Side-chain swaps in an antibody Fv against a putative bacterial endonuclease

The site on this putative bacterial endonuclease is crowded with arginines, mixed with a lysine, acidic residues and small nonpolar patches. A binder has to cover that surface while compensating for the water it strips from the charged groups. All structures and binding effects described here are computed, and none is measured.

Target sequence: MVYTYIVRCADGTLYTGWTVDVPARMAAHNAGHGARYTRGRLPVTLVYTEEHPTRRQAQQREAAIKKLSRKAKEQLLQQTGETENDEKHKQFDCSKLT

Starting Fv: VH: QVQLVQSGAEVKKPGSSVKVSCKASGGTFGSYSYHWVRQAPGQGLEWMGEIFPKYGYTDYNQRFKGRVTITADESTSTAYMELSSLRSEDTAVYYCAREDPWDEYRYLDIWGQGTLVTVSS VL: DIVMTQTPLSLSVTPGQPASISCRSSQSLLYDDDDNFLHWYLQKPGQSPQLLIYEASNRASGVPDRFSGSGSGTDFTLKISRVEAEDVGVYYCMQGFVLPYTFGQGTKLEIK

Binder residues carry H: for the heavy chain or L: for the light chain, and unprefixed residues belong to the target. Numbering runs sequentially along each chain and follows no antibody scheme. Each mutant is built on and compared with the template, meaning the best design up to that point.

1. L:Y31Q and L:D35I change CDR-L1 together. L:Tyr31 lies against Tyr15, Glu62 and Lys66, hydrogen-bonding to Glu62, Lys66 and the Thr16 backbone, while L:Asp35 forms a salt bridge with Arg36. Per the model, the pair probably boosts affinity for the target, and it enters the template. L:Gln31 keeps only the Lys66 contact, L:Ile35 grazes Arg36, and L:Val98 now meets Arg56. These mostly thinner contacts do not explain the gain, and neither swap can be credited alone.

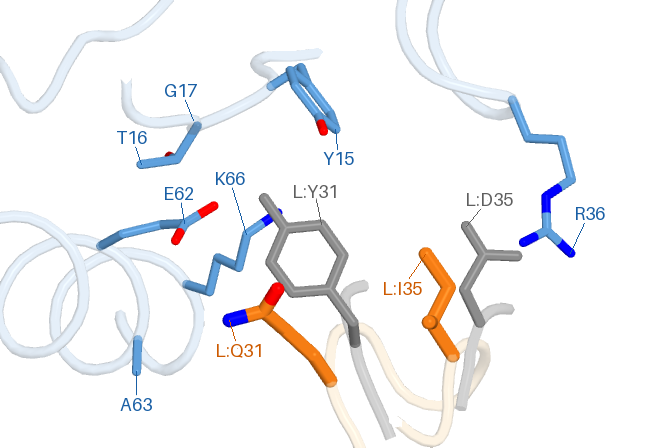
L:Y31Q and L:D35I near Tyr15, Arg36, Glu62 and Lys66, with old side chains gray, new ones orange and target residues blue. These views use one predicted model apiece and draw its polar contacts as dashes; some don't hold up in repeat predictions, and the text doesn't count them.

2. H:E104Y replaces a CDR-H3 glutamate that pairs with Arg25, hydrogen-bonds to Tyr15 and touches Ala35. With this swap, the binder likely ranks far below the template in predicted binding. The tyrosine rests against Tyr15 and Ala35 without those polar bonds, and H:Trp102 loses Ala24. Ring packing seems a poor substitute for a carboxylate in this basic patch.

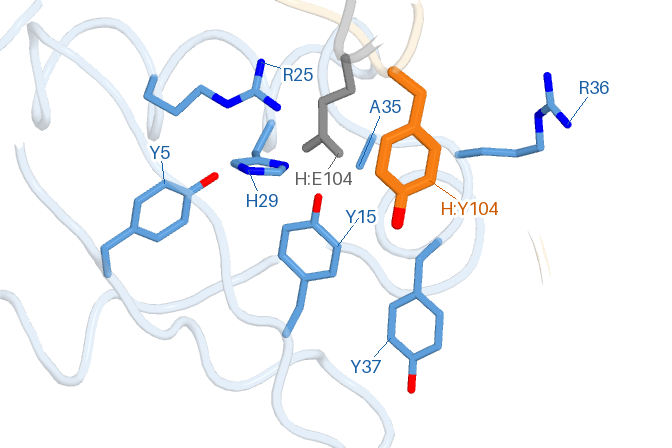
H:E104Y with Tyr15, Arg25, Ala35 and Arg36.

3. H:Y105V shrinks the next CDR-H3 residue, a tyrosine that only brushes Arg36. The predicted binding verdict: worsened. The valine has no lasting target contact and L:Val98 leaves Arg56, although H:Asp103 gains a salt bridge to Arg39. The tyrosine may support the loop's shape in a way its direct contacts do not show.

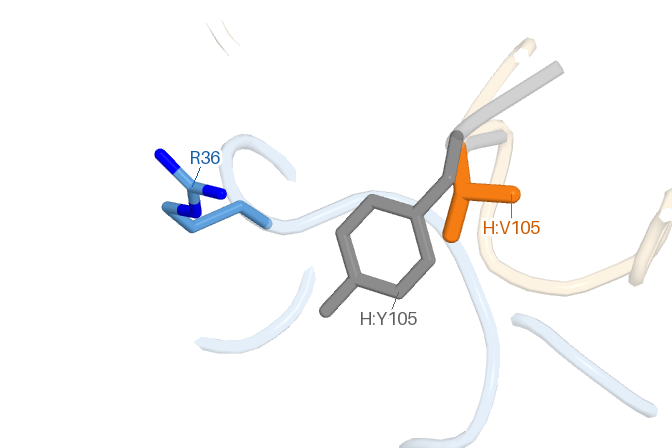
H:Y105V beside Arg36.

4. H:F52Y and H:Y105W alter the CDR-H2 phenylalanine lying on Val20 and the tyrosine at the edge of Arg36. Computed for the pair: weaker binding to the target. H:Tyr52 still covers Val20, but H:Trp105 finds no steady partner. Hydrogen bonds from H:Tyr55 to Asp21 and from H:Tyr57 to the Arg55 backbone disappear, while contacts form elsewhere, including H:Pro101 with Trp18. The added bulk may shift the fit, and either swap could be responsible.

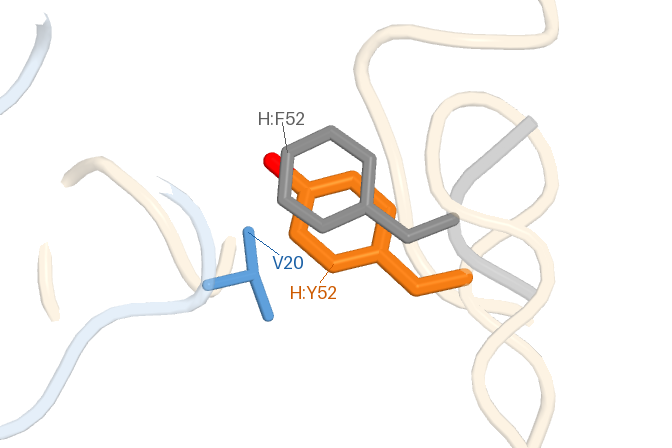
H:F52Y beside Val20.

5. H:W102R replaces the CDR-H3 tryptophan that lies across Ala24 and Arg25 and hydrogen-bonds to Arg25 through its own backbone. This mutant is predicted to lose affinity. The backbone bond survives but the packing goes, and new bonds from H:Asp59 and H:Tyr60 to Arg56 apparently fail to compensate. A broad ring probably suits this helix better than a flexible cation next to Arg25.

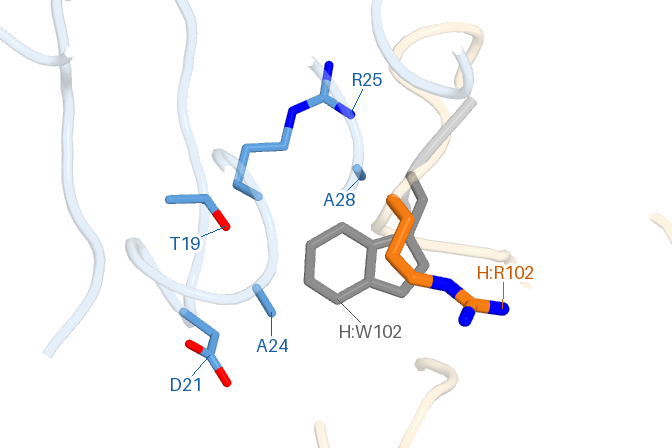
H:W102R with Asp21, Ala24 and Arg25.

6. L:V98I adds a carbon to a CDR-L3 valine in contact with Arg56. Per the model, the swap probably raises affinity, and it is carried forward. The isoleucine reaches Gln59 and Gln60 as well as Arg56. The L:Leu99 backbone also gains a hydrogen bond to Gln59, as does H:Asp59 to the Arg56 backbone. The longer side chain plausibly fills space along the helix while preserving valine's branched shape.

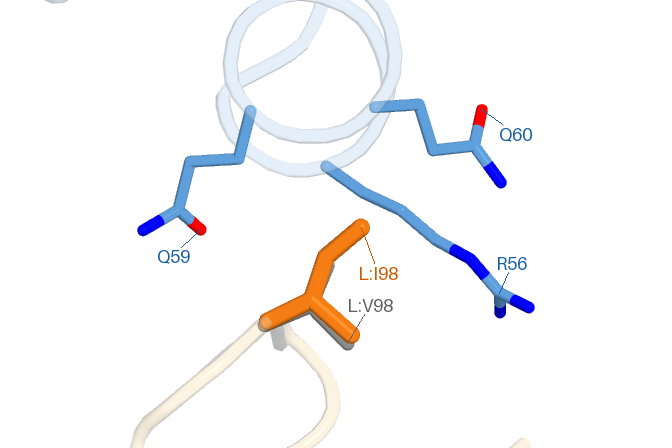
L:V98I with Arg56, Gln59 and Gln60.

7. L:Y101D replaces a CDR-L3 tyrosine that hydrogen-bonds to Arg55. With this swap, the binder likely ranks above the template in modelled binding, and it becomes the new template. The aspartate makes no stable target contact, and H:Asp59 loses its bonds to the Arg55 and Arg56 backbone, so the contacts do not account for the gain. Longer-range attraction to the basic surface is one possibility.

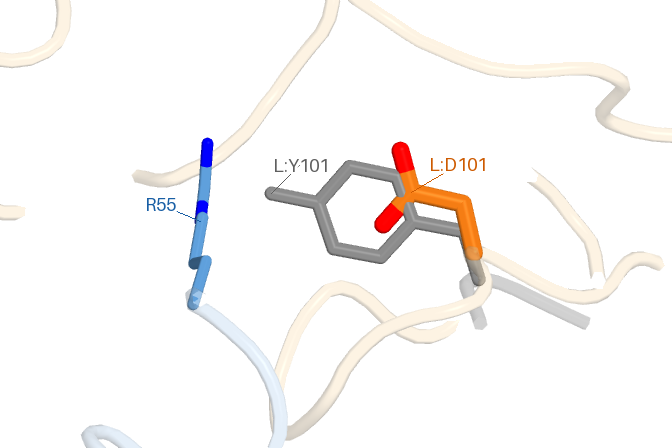
L:Y101D beside Arg55.

8. H:R106L and L:Q31H change the CDR-H3 arginine paired with Glu62 and the glutamine resting on Lys66. The predicted binding verdict: greatly worsened. H:Leu106 touches Trp18, while L:His31 meets Tyr15 and hydrogen-bonds to Glu62 and Lys66. H:Glu104 and L:Asp33 also pick up Arg39 and Tyr37, respectively. Losing the Glu62 salt bridge may outweigh all these additions, though the histidine's share is unknown.

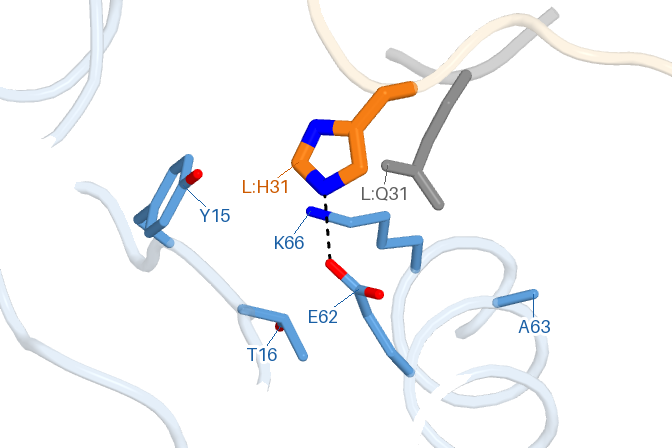
L:Q31H with Tyr15, Glu62 and Lys66.

9. L:F97L and L:P100L alter CDR-L3, where the phenylalanine lightly touches Gln59 and Ala63 and the proline skims Arg56. Computed for the pair: essentially unaltered binding, so the template stays. L:Leu97 just reaches Gln59, and L:Leu100 just reaches Arg56. Such glancing contacts may leave room for substitution, unless opposing effects cancel.

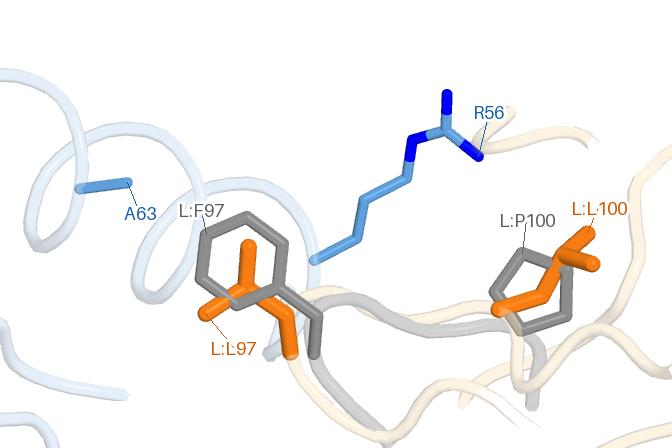
L:F97L and L:P100L with Arg56 and Ala63.

10. H:E104Q and H:R106N put neutral amides into CDR-H3. In the current template, H:Glu104 touches Ala35 and bonds to both the side chain and backbone of Arg36, while H:Arg106 pairs with Glu62. The mutant is predicted to lose a great deal of affinity. It cannot be placed reliably on the target, so its contacts are unknown. The loop's charges may help to position it, but their roles are not separated here.

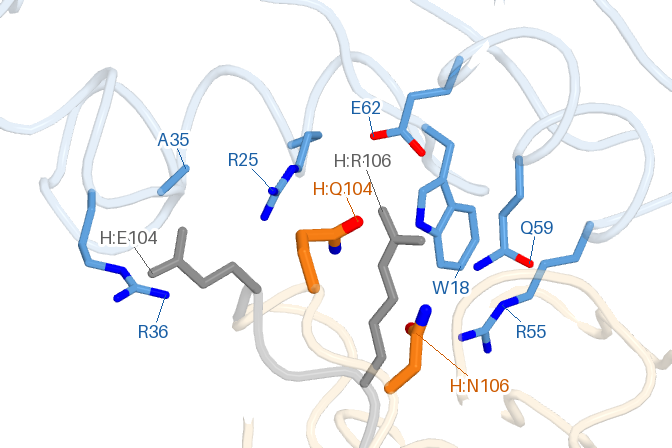
H:E104Q and H:R106N laid onto the earlier design's pose, with Arg25, Arg36 and Glu62.

11. H:E99R reverses the charge of a CDR-H3 glutamate that forms a salt bridge with Arg55. Per the model, the swap probably lowers affinity sharply. The new arginine sits close to Arg55, presumably turning attraction into repulsion. An added salt bridge from L:Asp34 to Arg36 does not appear to offset that.

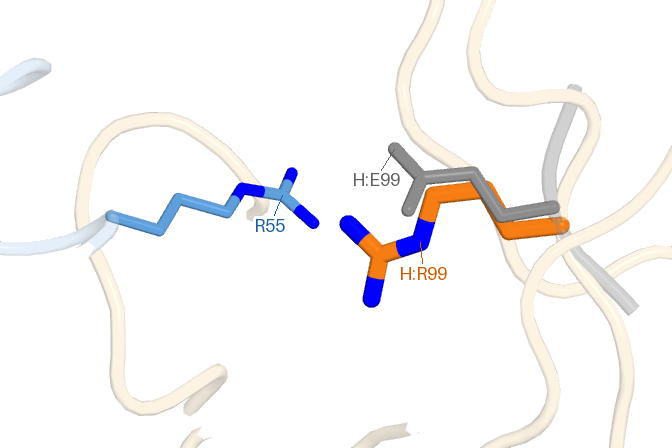
H:E99R beside Arg55.

12. H:Y57L and H:E99L both change neighbours of Arg55. The CDR-H2 tyrosine lies against Val2 and Arg55 and hydrogen-bonds to the latter's backbone, while the glutamate pairs with its charge. With these swaps, the binder likely ranks far below the template in predicted binding. H:Leu57 contacts Met1 and Val20, H:Leu99 scarcely reaches Arg55, and L:Leu99 loses its backbone bond to Gln59. The missing salt bridge is the likelier cause, given mutant 11, but it is not isolated.

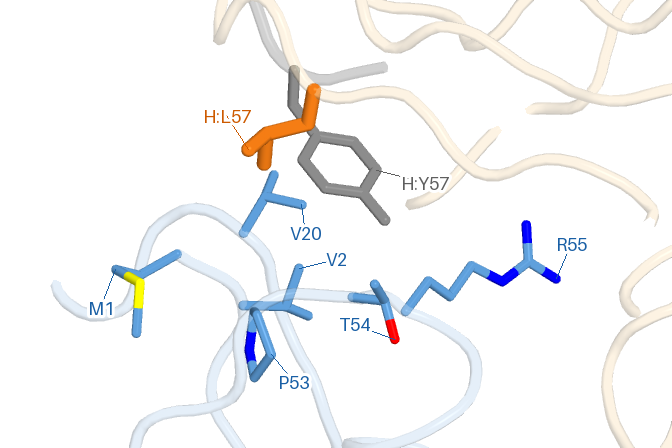
H:Y57L with Met1, Val2, Val20 and Arg55.

13. H:Y57V changes only that tyrosine, with its contacts to Val2 and Arg55. The predicted binding verdict: improved, and the swap joins the template. The valine merely skims Met1, Val2 and Val20, but H:Glu50 and H:Phe52 now press against Arg55, and H:Asp59 against Thr54. A smaller residue may let its neighbours settle closer. The ring is evidently dispensable, which points further toward H:E99L as the trouble in mutant 12.

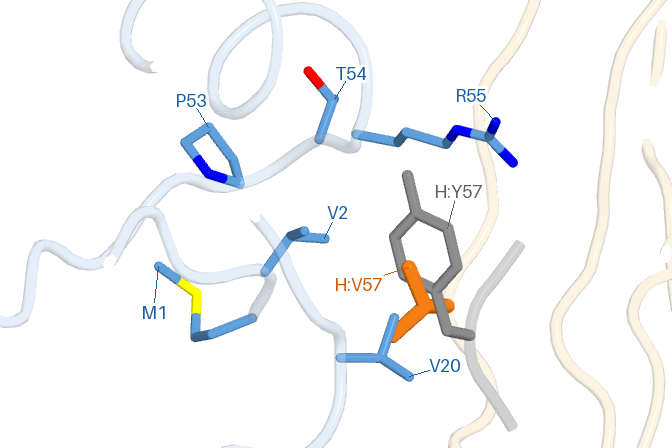
H:Y57V with Met1, Val2, Val20, Thr54 and Arg55.

14. H:E99D keeps the charge of the glutamate paired with Arg55 but shortens it by a carbon. Computed for this swap: much weaker binding to the target. The aspartate hardly touches Arg55 and forms no salt bridge. H:Phe52 loses Arg55 and H:Asp59 loses Thr54, while H:Glu104 gains bonds to Tyr15 and Arg25. This position seems to need reach as well as negative charge.

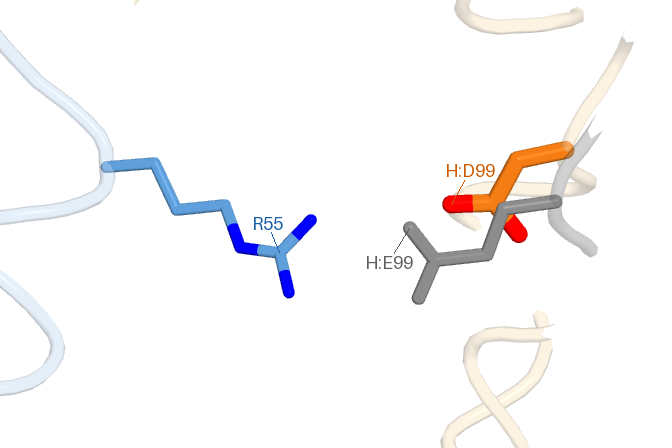
H:E99D beside Arg55.

15. H:Y55F and L:Q31Y remove a hydroxyl in CDR-H2 and restore the starting tyrosine in CDR-L1. H:Tyr55 covers Val20 and Asp21 and hydrogen-bonds to the latter, while L:Gln31 rests on Lys66. The mutant is expected to lose affinity. H:Phe55 keeps the packing without the bond, and L:Tyr31 hydrogen-bonds to Tyr15, Glu62 and Lys66. Meanwhile H:Glu104 gives up its salt bridge to Arg36. That loss or the missing Asp21 bond could explain the result, and neither swap can be singled out.

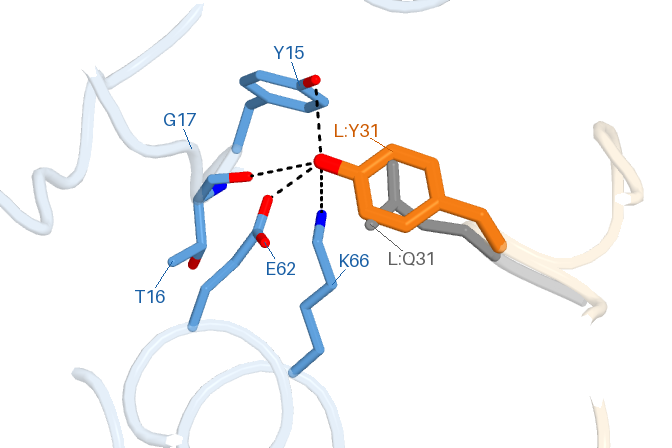
L:Q31Y with Tyr15, Glu62 and Lys66.

16. L:D32E lengthens a CDR-L1 aspartate that forms a salt bridge with Lys66. Per the model, the swap probably leaves affinity about the same, and it is not carried forward. The glutamate retains the bridge and adds packing against Tyr15 and Lys66. The flexible lysine may accommodate either length of acid.

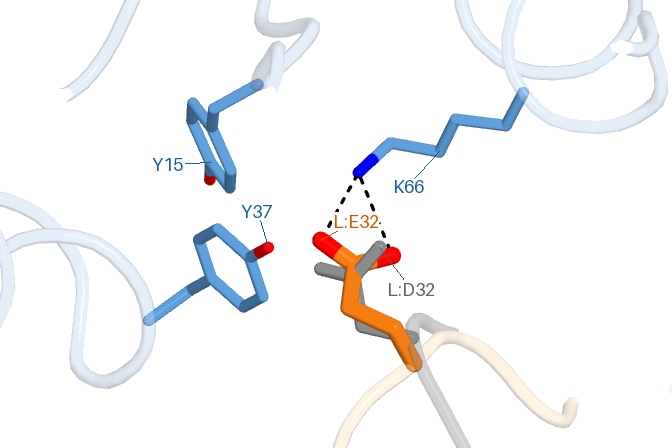
L:D32E with Tyr15, Tyr37 and Lys66.

The best design overall is mutant 13, which carries L:Y31Q, L:D35I, L:V98I, L:Y101D and H:Y57V. It is predicted to bind far better than the starting Fv, and its interface is modelled with confidence.

Final Fv: VH: QVQLVQSGAEVKKPGSSVKVSCKASGGTFGSYSYHWVRQAPGQGLEWMGEIFPKYGVTDYNQRFKGRVTITADESTSTAYMELSSLRSEDTAVYYCAREDPWDEYRYLDIWGQGTLVTVSS VL: DIVMTQTPLSLSVTPGQPASISCRSSQSLLQDDDINFLHWYLQKPGQSPQLLIYEASNRASGVPDRFSGSGSGTDFTLKISRVEAEDVGVYYCMQGFILPDTFGQGTKLEIK

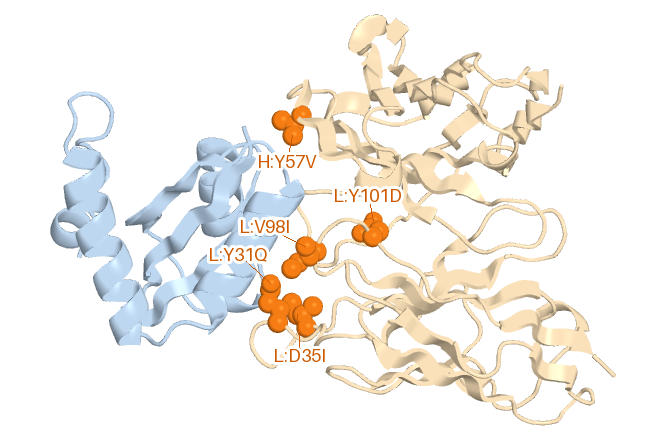
The whole final complex, with the target pale blue, the binder pale orange and side chains that differ from the start as orange spheres.

The predictions favor, above all, well-placed charges in CDR-H3. The clearest case is H:Glu99 opposite Arg55, where even aspartate fares badly. H:Glu104 supplies an acid to the patch around Arg25 and Arg36, and H:Arg106 answers Glu62, although the evidence for that arginine comes only from paired swaps. In the final model, H:Glu50 also pairs with Arg55, L:Asp34 with Arg36 and the framework residue L:Asp1 with Arg56, but none of these is varied. Opposite Lys66, either acid serves at L:32.

Around these charges, the predictions favor tryptophan at H:102 over Ala24 and Arg25, isoleucine at L:98 along Gln59 and Gln60, and a small valine at H:57. They prefer aspartate to tyrosine at L:101, and they support L:Gln31 and L:Ile35 as a pair. H:Tyr105 is best retained despite its slight contact, as are H:Phe52 on Val20 and H:Tyr55 on Asp21, on less direct evidence. L:97 and L:100 tolerate leucine together.

The swaps to avoid are those that shorten, neutralize or reverse the CDR-H3 salt-bridge partners, or strip that loop of its aromatic rings. Extra contacts alone are a poor guide at this site, since several favored mutants touch the target less at the swapped position than their templates do.